The target is a secretion system C-terminal sorting domain-containing protein from Ignavibacteria.

Target sequence: MTFPEDPLVDVKDDISSEYDYFLFQNYPNPFNPITTIKYSIKHSGFVSLKVFDILGREIASLVSDVQPEGNHSYIFDGQNLTSGVYFISLTVEGIVISSKMIVAK

Starting antibody Fv, heavy chain (H:) and light chain (L:), each numbered sequentially: VH: QVQLQQSGAELSKPGASVKMSCKASGYNFLRFLAHWIKQRPGQGLEWIGYIQPLFGGTEYNQNFKDKATLTADKSSSTAYMELSSLTSEDSAVYYCARLVTRSSYWGQGTTLTVSS VL: DIQLTQSPSSLAVSAGDNVTMSCKSSQSRLSEKLIPGILAWYQQKPGQSPKLLIYWGSKRYSGVPDRFTGSGSGTDFTLTISRVQVEDLAIYYCHQSSPVHTFGGGTKLEIK

Backbone model:
């Protein structure tokens, strides 16, 4: 079992391909103050989309609801965040996928 | 071969606290929620909450928010649940579980007995 | 929060019978009606941990015999066991995930 420190989706992250859930790199990145977070789910289900800081503290809860199969996007406003590294966490069906985003003011 | 190995049976007195553990193996512990479920003797399943081990985020059943505290240790792939202010109503088997919609894995359960 | 109501609470049948049990979701939010497919059924045999039988309301988990059939949509779901066998003695729970997970009260199946 592998415990990556930064579990961004890549070739070693078989969970995304096994379950067909994808968290795409936010765009723009770095951003100031607006970015778009996109994700894809193959089956309808409960989605939790959250933002954490580098200490693992929850900064925001962006989506917490049942969503249909397909592609989804969320426009995130980081106006009240300081410059730095943050983590986007997508949880679908009990599976956690994360990516890094950078606020550059 | 996903496995969830829970700590052994506990005997406690009313008013005390207890902390039980759930060690995960055979999968990436950081990529899945760790759930806790209560089952009193002869009763149904009652969801307590989950922890997201990567960042420590938790969700609780409202009935347990003042009773249970969920934590995780990333380096040992172990989830913990602490129950506080024990009463006889806390006597139950407690399961940890990895609940994915299309699959689930459950620990063997930890029996807690709270005796007066 | 969502409650799941199962009926009957128990039943006793002879081997070879067909049985049907019900799981009904209380609803208070429109978005929860979009996901009949987040409902699952679990089997718990005496002295064992629960095991997944059905997910997405009707899809059998790997290794589950085809005599177990899940159906339903919206707020009403059923589990049907055809040609019940002695090893089917268990309590059956429905489960619905959301930010808060909910189990039904269970239906106890006994074999005469």
């Amino acid at each position: 079992m592998t415990f990556p420190e930064d579990p961004l989706v890549d070739v070693k992250d078989d969970i995304s391909s096994e379950y067909d859930y994808f968290l795409f790199q936010n765009y723009p990145n770095p951003f100031n103050p607006i970015t778009t977070i996109k994700y894809s789910i193959k089956h309808s289900g409960f989605v939790s989309l959250k933002v954490f800081d580098i200490l693992g503290r929850e900064i925001a809860s962006l989506v917490s609801d049942v969503q249909p199969e397909g592609n989804h996007s969320y426009i995130f406003d980081g106006q009240n965040l300081t410059s730095g590294v943050y983590f986007i966490s997508l949880t679908v069906e009990g599976i956690v996928i994360s990516s890094k985003m950078i606020v550059a003011k | 071969q996903v496995q969830l190995q829970q700590s052994g049976a506990e005997l406690s007195k009313p008013g005390a606290s207890v902390k039980m553990s759930c060690k995960a193996s055979g999968y990436n512990f950081l990529r899945f929620l760790a759930h806790w479920i209560k089952q009193r003797p002869g009763q149904g399943l009652e969801w307590i909450g989950y922890i997201q081990p990567l960042f420590g985020g938790t969700e609780y059943n409202q009935n347990f928010k003042d009773k249970a505290t969920l934590t995780a240790d990333k380096s040992s792939s172990t989830a913990y649940m602490e129950l506080s202010s024990l009463t006889s109503e806390d006597s139950a088997v407690y399961y940890c579980a990895r609940l994915v919609t299309r699959s689930s894995y459950w620990g063997q359960g930890t029996t807690l007995t709270v005796s007066s | 929060d969502i409650q799941l109501t199962q009926s009957p609470s128990s039943l006793a049948v002879s081997a070879g019978d067909n049985v049907t049990m019900s799981c009904k979701s209380s609803q208070s939010r429109l978005s929860e009606k979009l996901i009949p497919g987040i409902l699952a059924w679990y089997q718990q045999k005496p002295g064992q941990s629960p095991k997944l039988l059905i997910y997405w309301g009707s899809k059998r988990y790997s290794g589950v015999p085809d005599r177990f059939t899940g159906s339903g949509s919206g707020t009403d779901f059923t589990l049907t066991i055809s040609r019940v066998q002695v090893e089917d003695l268990a309590i059956y729970y429905c489960h619905q995930s959301s930010p808060v997970h909910t189990f039904g009260g269970g239906t106890k199946l006994e074999i005469k």

Everything below is computed, not measured: the complexes are predicted structures, and each binding outcome is a judgment drawn from how good the modelled interface looks.

Problem: The first step pairs two mutations in CDR-H1, H:Gly26Glu and H:Arg31Phe. Does this variant retain less predicted affinity for the target than the parent, meaning the best design so far (here, the starting one)?

Solution: No, it is predicted to retain about the same, and the parent stays. H:Gly26 has no steady target contact, and neither does Glu. H:Arg31 lies against the target's Ile15; Phe shifts to Val11 while keeping the backbone-to-backbone hydrogen bond with Val96. Swapping one greasy neighbor for another may explain the tie.

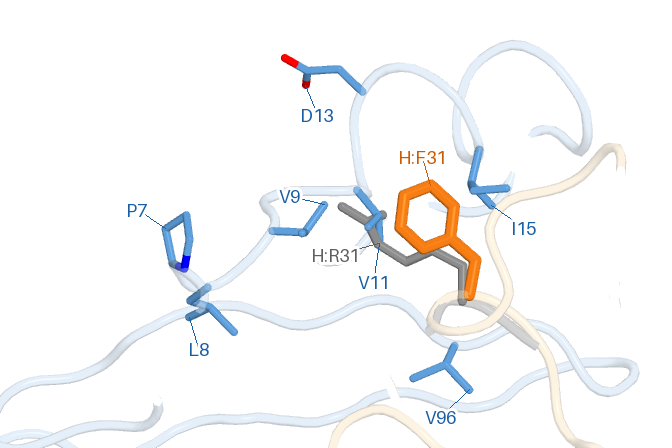
H:Arg31Phe near the target's Val11, Ile15 and Val96, with the old side chain in gray, the new one in orange and the target's residues in blue. Throughout, dashed lines are the polar contacts of just the one model drawn; the description keeps to bonds found in a majority of the models.

Problem: Next comes a single mutation in CDR-L1, L:Ile35Phe. Label the variant as gain, loss or neutral with respect to predicted binding.

Solution: Neutral, by prediction, so the parent is unchanged. Neither Ile nor the larger, aromatic Phe makes a steady contact with the target. H:Val100 loses its packing on the target's Tyr19 in this model, with no visible cost. A side chain that doesn't reach the target probably has little to offer it.

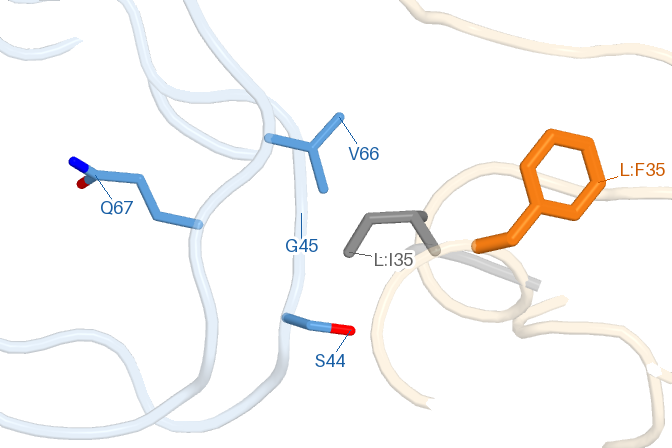
L:Ile35Phe, with the target's Gly45 and Val66 among the residues drawn.

Problem: Two CDR-H1 mutations arrive together, H:Arg31Ser and H:Leu33Tyr. Is predicted binding to the target tightened or loosened?

Solution: Loosened, by the look of the model, and the parent stays. Ser31 keeps the backbone bond with the target's Val96 but no longer packs on Ile15, and H:Phe32 leaves Ile15 too. Tyr33 still covers Thr91 and Gly94 but loses the backbone-to-backbone hydrogen bond with Gly94. The likely reason is this combined loss of contact; the step can't say which mutation matters more.

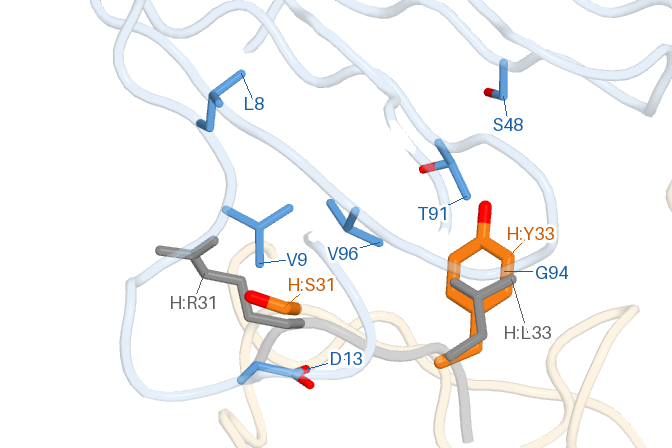
H:Arg31Ser and H:Leu33Tyr, near the target's Thr91, Gly94 and Val96.

Problem: On the light chain, L:Trp56Gln in CDR-L2 is joined by L:Ser98Tyr in CDR-L3. Does the variant retain less predicted affinity than the parent?

Solution: Yes, it is predicted to retain less, and the parent stays. L:Trp56 packs on the target's His43; Gln gives that up and only grazes Glu93. Tyr98 does gain packing on Phe46, but L:Pro99 loses its own. Losing the broad aromatic surface at 56 may be part of the cost, though the two mutations aren't separated.

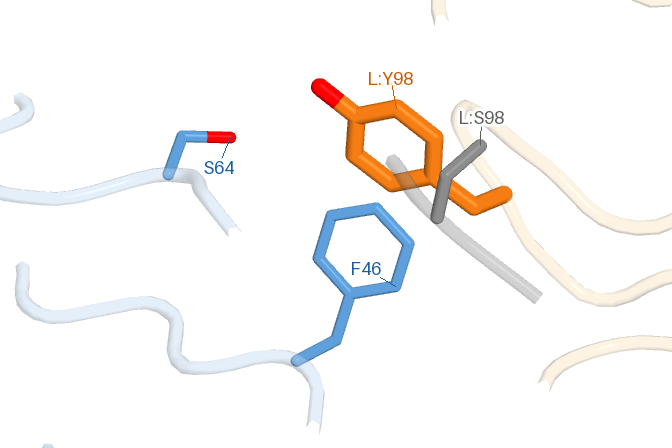
L:Ser98Tyr beside the target's Phe46 and Ser64.

Problem: This step combines H:Val100His in CDR-H3 with L:Trp56Lys in CDR-L2. Gain, loss or neutral for predicted binding?

Solution: Loss, and a large one by prediction; the parent stays. Locally, His100 looks busy: it keeps the target's Tyr19 and Ile95 and adds packing and a hydrogen bond to Glu93. Lys56 swaps packing on His43 for a hydrogen bond. But H:Thr101 loses its backbone-to-backbone hydrogen bond with Glu93, which may outweigh the new polar contacts.

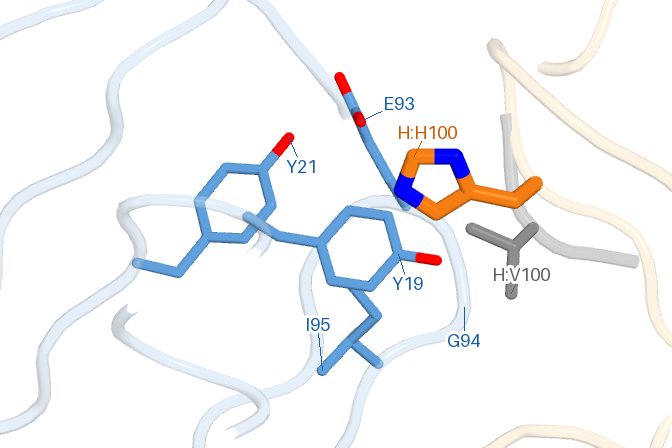
H:Val100His, with the target's Tyr19, Glu93 and Ile95.

Problem: A single mutation in CDR-H2, H:Gly57Asp, is made on the parent. Is predicted binding tightened or loosened?

Solution: Tightened, by the look of the model, and this variant becomes the parent. Gly57 has no steady target contact. Asp57 packs on the target's Lys50 and Phe52 and forms a salt bridge with Lys50. The pairing of opposite charges probably outweighs having another acid, the target's Glu58, close by.

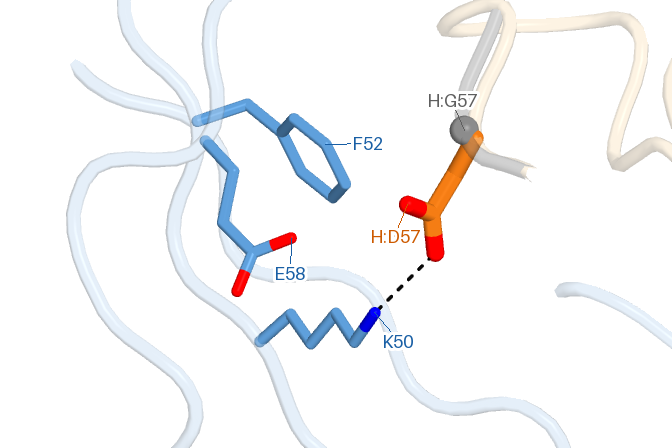
H:Gly57Asp facing the target's Lys50, Phe52 and Glu58.

Problem: With Asp57 in place, H:Phe32Trp in CDR-H1 and H:Leu99Met in CDR-H3 are introduced. Does the variant retain less predicted affinity than the parent?

Solution: Yes, far less by prediction, so the parent stays. Trp32 keeps the target's Ile15 and Ile95 and adds Tyr19, while Met99, like Leu, only brushes the target. Meanwhile H:Val100 moves its packing from Ile95 to Gly94, and H:Thr101 loses the backbone bond with Glu93. The bulkier Trp may be disturbing its neighbors, but the pair leaves that open.

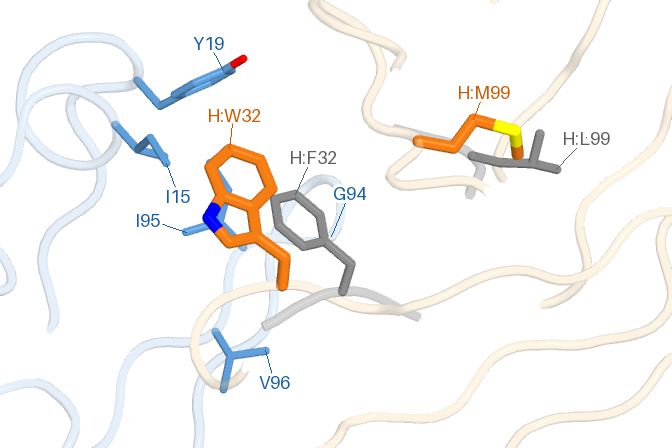
H:Phe32Trp and H:Leu99Met, near the target's Ile15, Tyr19 and Ile95.

Problem: Two CDR-L1 mutations come next, L:Leu30Ile and L:Gly37Tyr. Label the variant as gain, loss or neutral for predicted binding.

Solution: Gain, by prediction, and the variant becomes the parent. Ile30 packs on the target's Val66 just as Leu does. Gly37 only skims Ser44 and Gly45, whereas Tyr37 settles against Ser44. The new contact at 37 is a plausible source of the improvement, but neither mutation is tested alone.

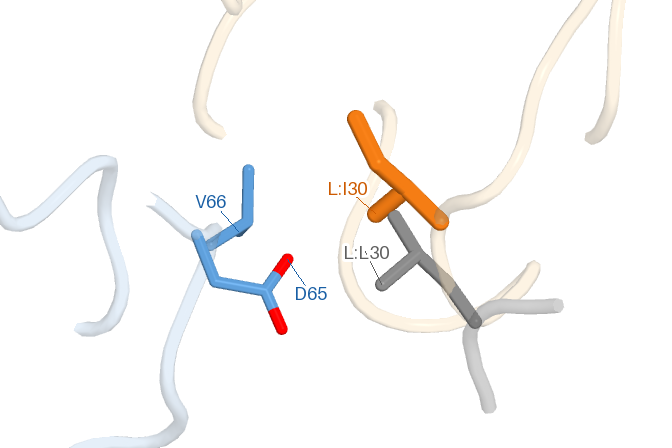
L:Leu30Ile beside the target's Asp65 and Val66.

Problem: H:Gly26Asp in CDR-H1 is paired with H:Ser103Ile in CDR-H3. Is predicted binding tightened or loosened?

Solution: Seemingly neither, so the parent stays. Neither position has a steady target contact before or after the change. A negative charge at 26 and a greasy side chain at 103 probably both sit too far from the target to matter much.

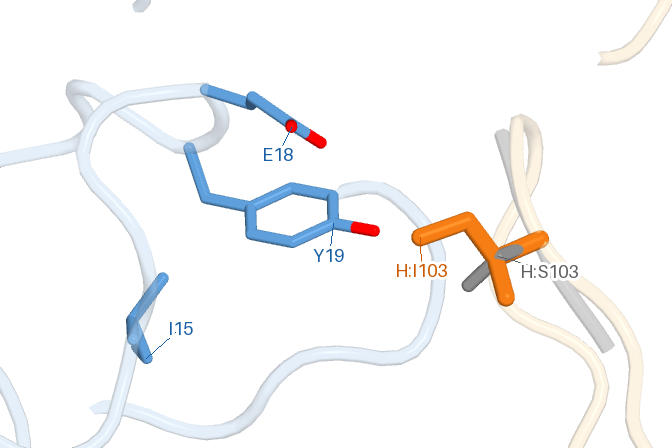
H:Ser103Ile, with the target's Ile15, Glu18 and Tyr19.

Problem: H:Asn28Leu in CDR-H1 is combined with H:Arg98Val in CDR-H3. Does this variant retain less predicted affinity than the parent?

Solution: Yes, it is predicted to retain less, and the parent stays. The contacts don't explain why. Leu28 and Val98 merely graze the target's Asp14 and Ile15, where Asn and Arg made no steady contact. Elsewhere there are even gains: H:Phe32 packs on Ser16, H:Tyr105 packs on Ile15, and the backbone of H:Arg102 hydrogen-bonds to Tyr19.

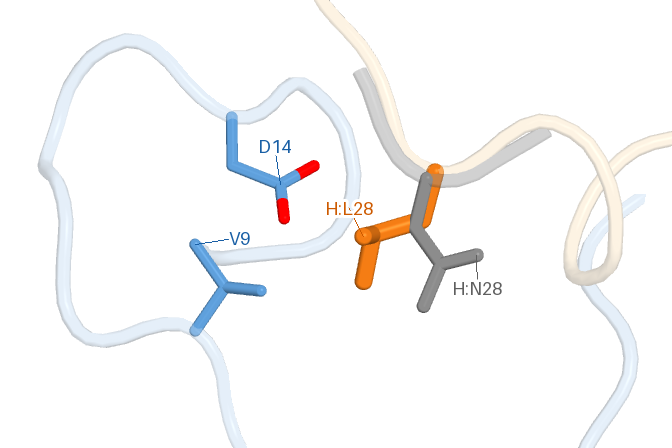
H:Asn28Leu near the target's Val9 and Asp14.

Problem: One mutation on each chain: H:Gln52Asn in CDR-H2 and L:Pro99Lys in CDR-L3. Gain, loss or neutral for predicted binding?

Solution: Gain, by prediction, and the variant becomes the parent. Asn52 keeps Gln's packing on the target's Val96 and adds a hydrogen bond to Ser89. Lys99 packs on Phe46, which Pro99 only touches lightly in the parent, though L:Ser98 backs away from it. H:Leu33 and H:Leu54 now pack on Val96, and H:Arg102 hydrogen-bonds to Tyr21. The fuller set of contacts fits the result, but credit can't be divided.

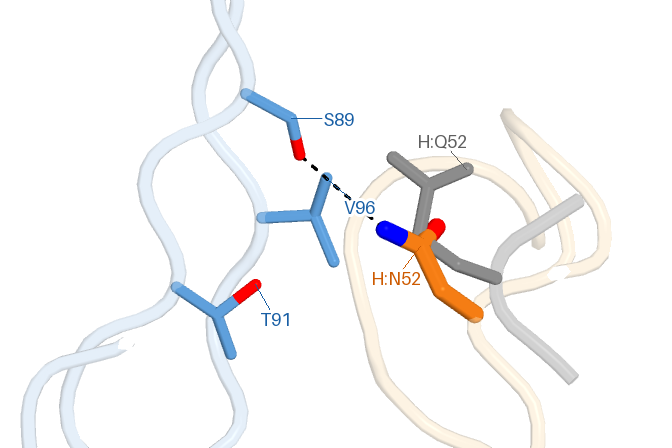
H:Gln52Asn, with the target's Ser89, Thr91 and Val96.

Problem: Beside the new Lys99, L:Ser98Asn is tried alone in CDR-L3. Is predicted binding tightened or loosened?

Solution: Seemingly neither, and the parent stays. Asn98, like Ser, touches the target's Phe46 and Val66 only lightly, so the added size brings no firmer hold. The hydrogen bonds from H:Asn52 to Ser89 and from H:Arg102 to Tyr21 vanish from the model without a predicted penalty.

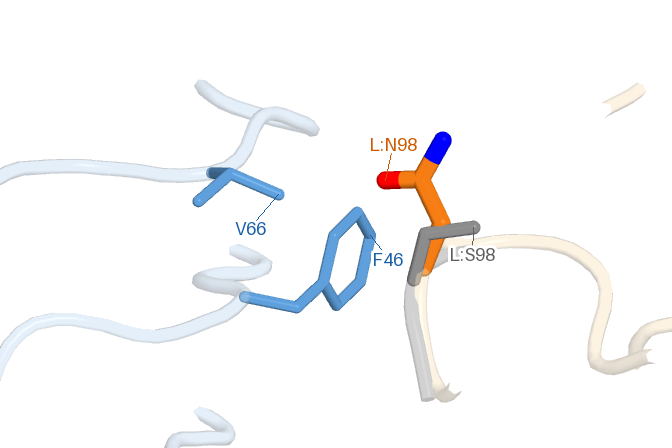
L:Ser98Asn beside the target's Phe46 and Val66.

Problem: H:Ala34Met in CDR-H1 accompanies H:Val100Ala in CDR-H3. Does the variant retain less predicted affinity than the parent?

Solution: No, it is predicted to retain about the same; the parent stays. Position 34 has no steady target contact either way. Val100 packs on the target's Tyr19 and Ile95, while the smaller Ala only brushes Glu93. H:Leu33 also leaves Val96, and H:Arg102 loses its bond to Tyr21. Why these losses cost nothing isn't clear from the contacts.

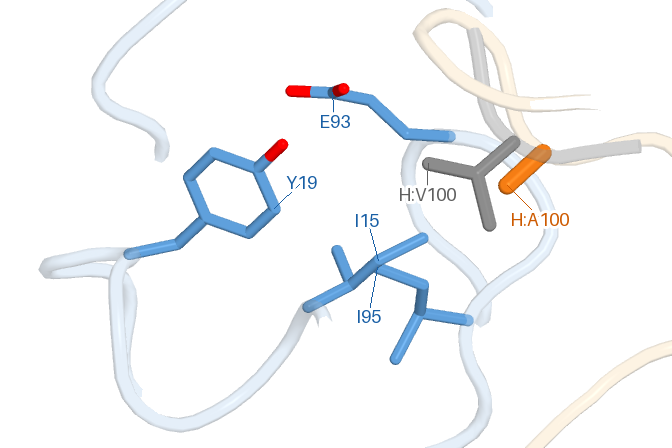
H:Val100Ala, with the target's Tyr19, Glu93 and Ile95.

Problem: H:Asn28Ser in CDR-H1 is joined by L:Lys99Arg in CDR-L3. Gain, loss or neutral for predicted binding?

Solution: Neutral, by prediction, so the parent stays. Position 28 remains without a steady contact, and Arg99 packs on the target's Phe46 as Lys does. Two long, positively charged side chains are probably interchangeable here. The hydrogen bond from H:Asn52 to Ser89 is lost again, without apparent harm.

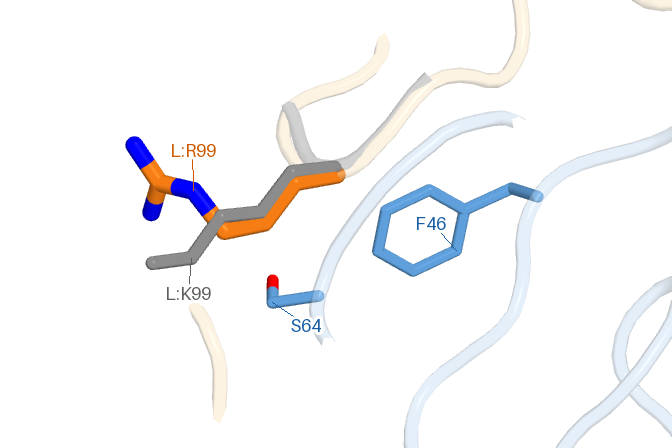
L:Lys99Arg near the target's Phe46 and Ser64.

Problem: H:Arg31Asn in CDR-H1 is made alone. Is predicted binding tightened or loosened?

Solution: Seemingly neither, and the parent stays. In this parent, Arg31 has a salt bridge with the target's Asp13, which the uncharged Asn can't form. Asn31 does keep the packing on Ile15 and both hydrogen bonds to Val96, one through its backbone and one through its side chain. Those shared contacts may be what holds the prediction level.

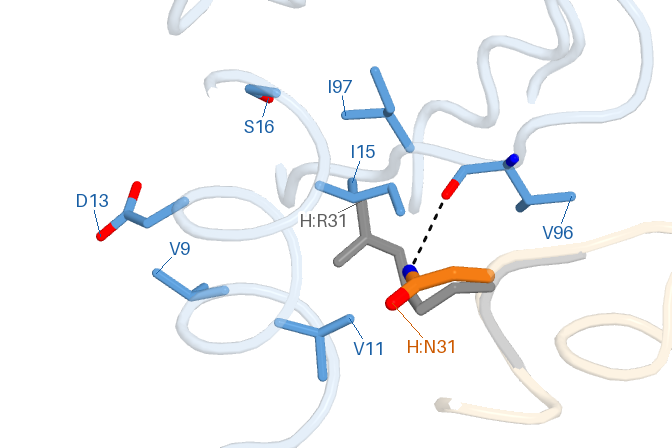
H:Arg31Asn, with the target's Asp13, Ile15 and Val96.

Problem: H:Asp57Ser in CDR-H2 is combined with H:Val100Gly in CDR-H3. Does the variant retain less predicted affinity than the parent?

Solution: No, it is predicted to retain about the same, so the parent stays. Ser57 still packs on the target's Phe52 but loses the salt bridge with Lys50, along with the nearby like charge of Glu58. Gly100 gives up Tyr19 and Ile95, and H:Arg102 loses its contacts with Tyr19 and Tyr21. Relief from the Glu58 repulsion might offset some of this, but the contacts don't settle it.

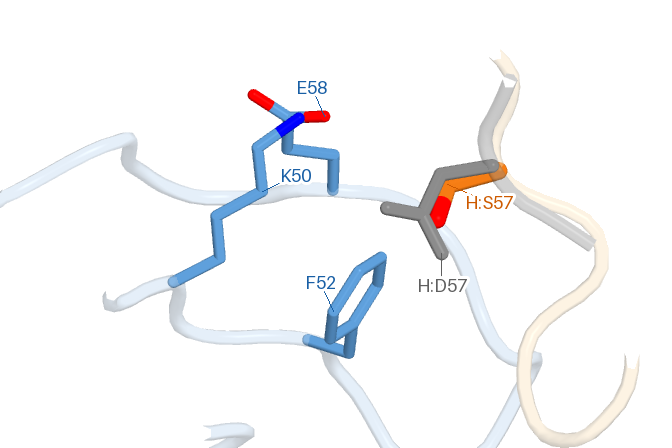
H:Asp57Ser near the target's Lys50, Phe52 and Glu58.

The best design overall is therefore the parent set by H:Gln52Asn and L:Pro99Lys, which also carries H:Gly57Asp, L:Leu30Ile and L:Gly37Tyr. It is predicted to bind far better than the starting design.

Final design: VH: QVQLQQSGAELSKPGASVKMSCKASGYNFLRFLAHWIKQRPGQGLEWIGYINPLFGDTEYNQNFKDKATLTADKSSSTAYMELSSLTSEDSAVYYCARLVTRSSYWGQGTTLTVSS VL: DIQLTQSPSSLAVSAGDNVTMSCKSSQSRISEKLIPYILAWYQQKPGQSPKLLIYWGSKRYSGVPDRFTGSGSGTDFTLTISRVQVEDLAIYYCHQSSKVHTFGGGTKLEIK

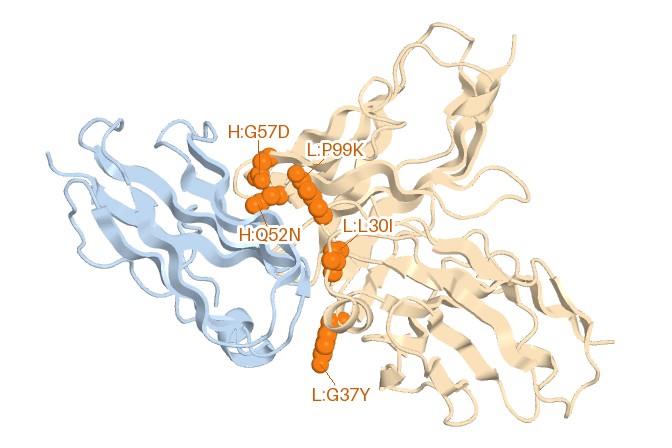
The whole final complex, with the target in pale blue, the binder in pale orange and the side chains that differ from the start as orange spheres.

So what does this target want from a binder? In CDR-H2, the predictions favor an acid at H:57 to meet the target's Lys50. That is the clearest single gain, though Ser later comes out level alongside a second mutation. A short polar Asn at H:52, against Val96, belongs to a winning pair; its bond to Ser89 seems dispensable. H:Phe55 fills a greasy patch around Phe52 and Phe87 and is never varied.

In CDR-H1, H:31 tolerates several side chains, provided the backbone bond with Val96 survives. Keeping H:Phe32 and H:Leu33 looks prudent, since both steps that change them lose, each with a partner mutation. In CDR-H3, H:100 accepts small residues, while H:Thr101 and H:Arg102 hold Glu93. Both heavily losing steps also lose Thr101's backbone bond to Glu93, so that bond is worth protecting.

On the light chain, the predictions favor a long, positively charged residue at L:99 over Phe46, a greasy one at L:30 against Val66, and perhaps Tyr at L:37 beside Ser44. L:Trp56 is best left on His43: both polar replacements sit in losing pairs. Avoid judging a mutation by its own new contacts alone, because His100 and Trp32 both gain some in variants predicted to be far worse.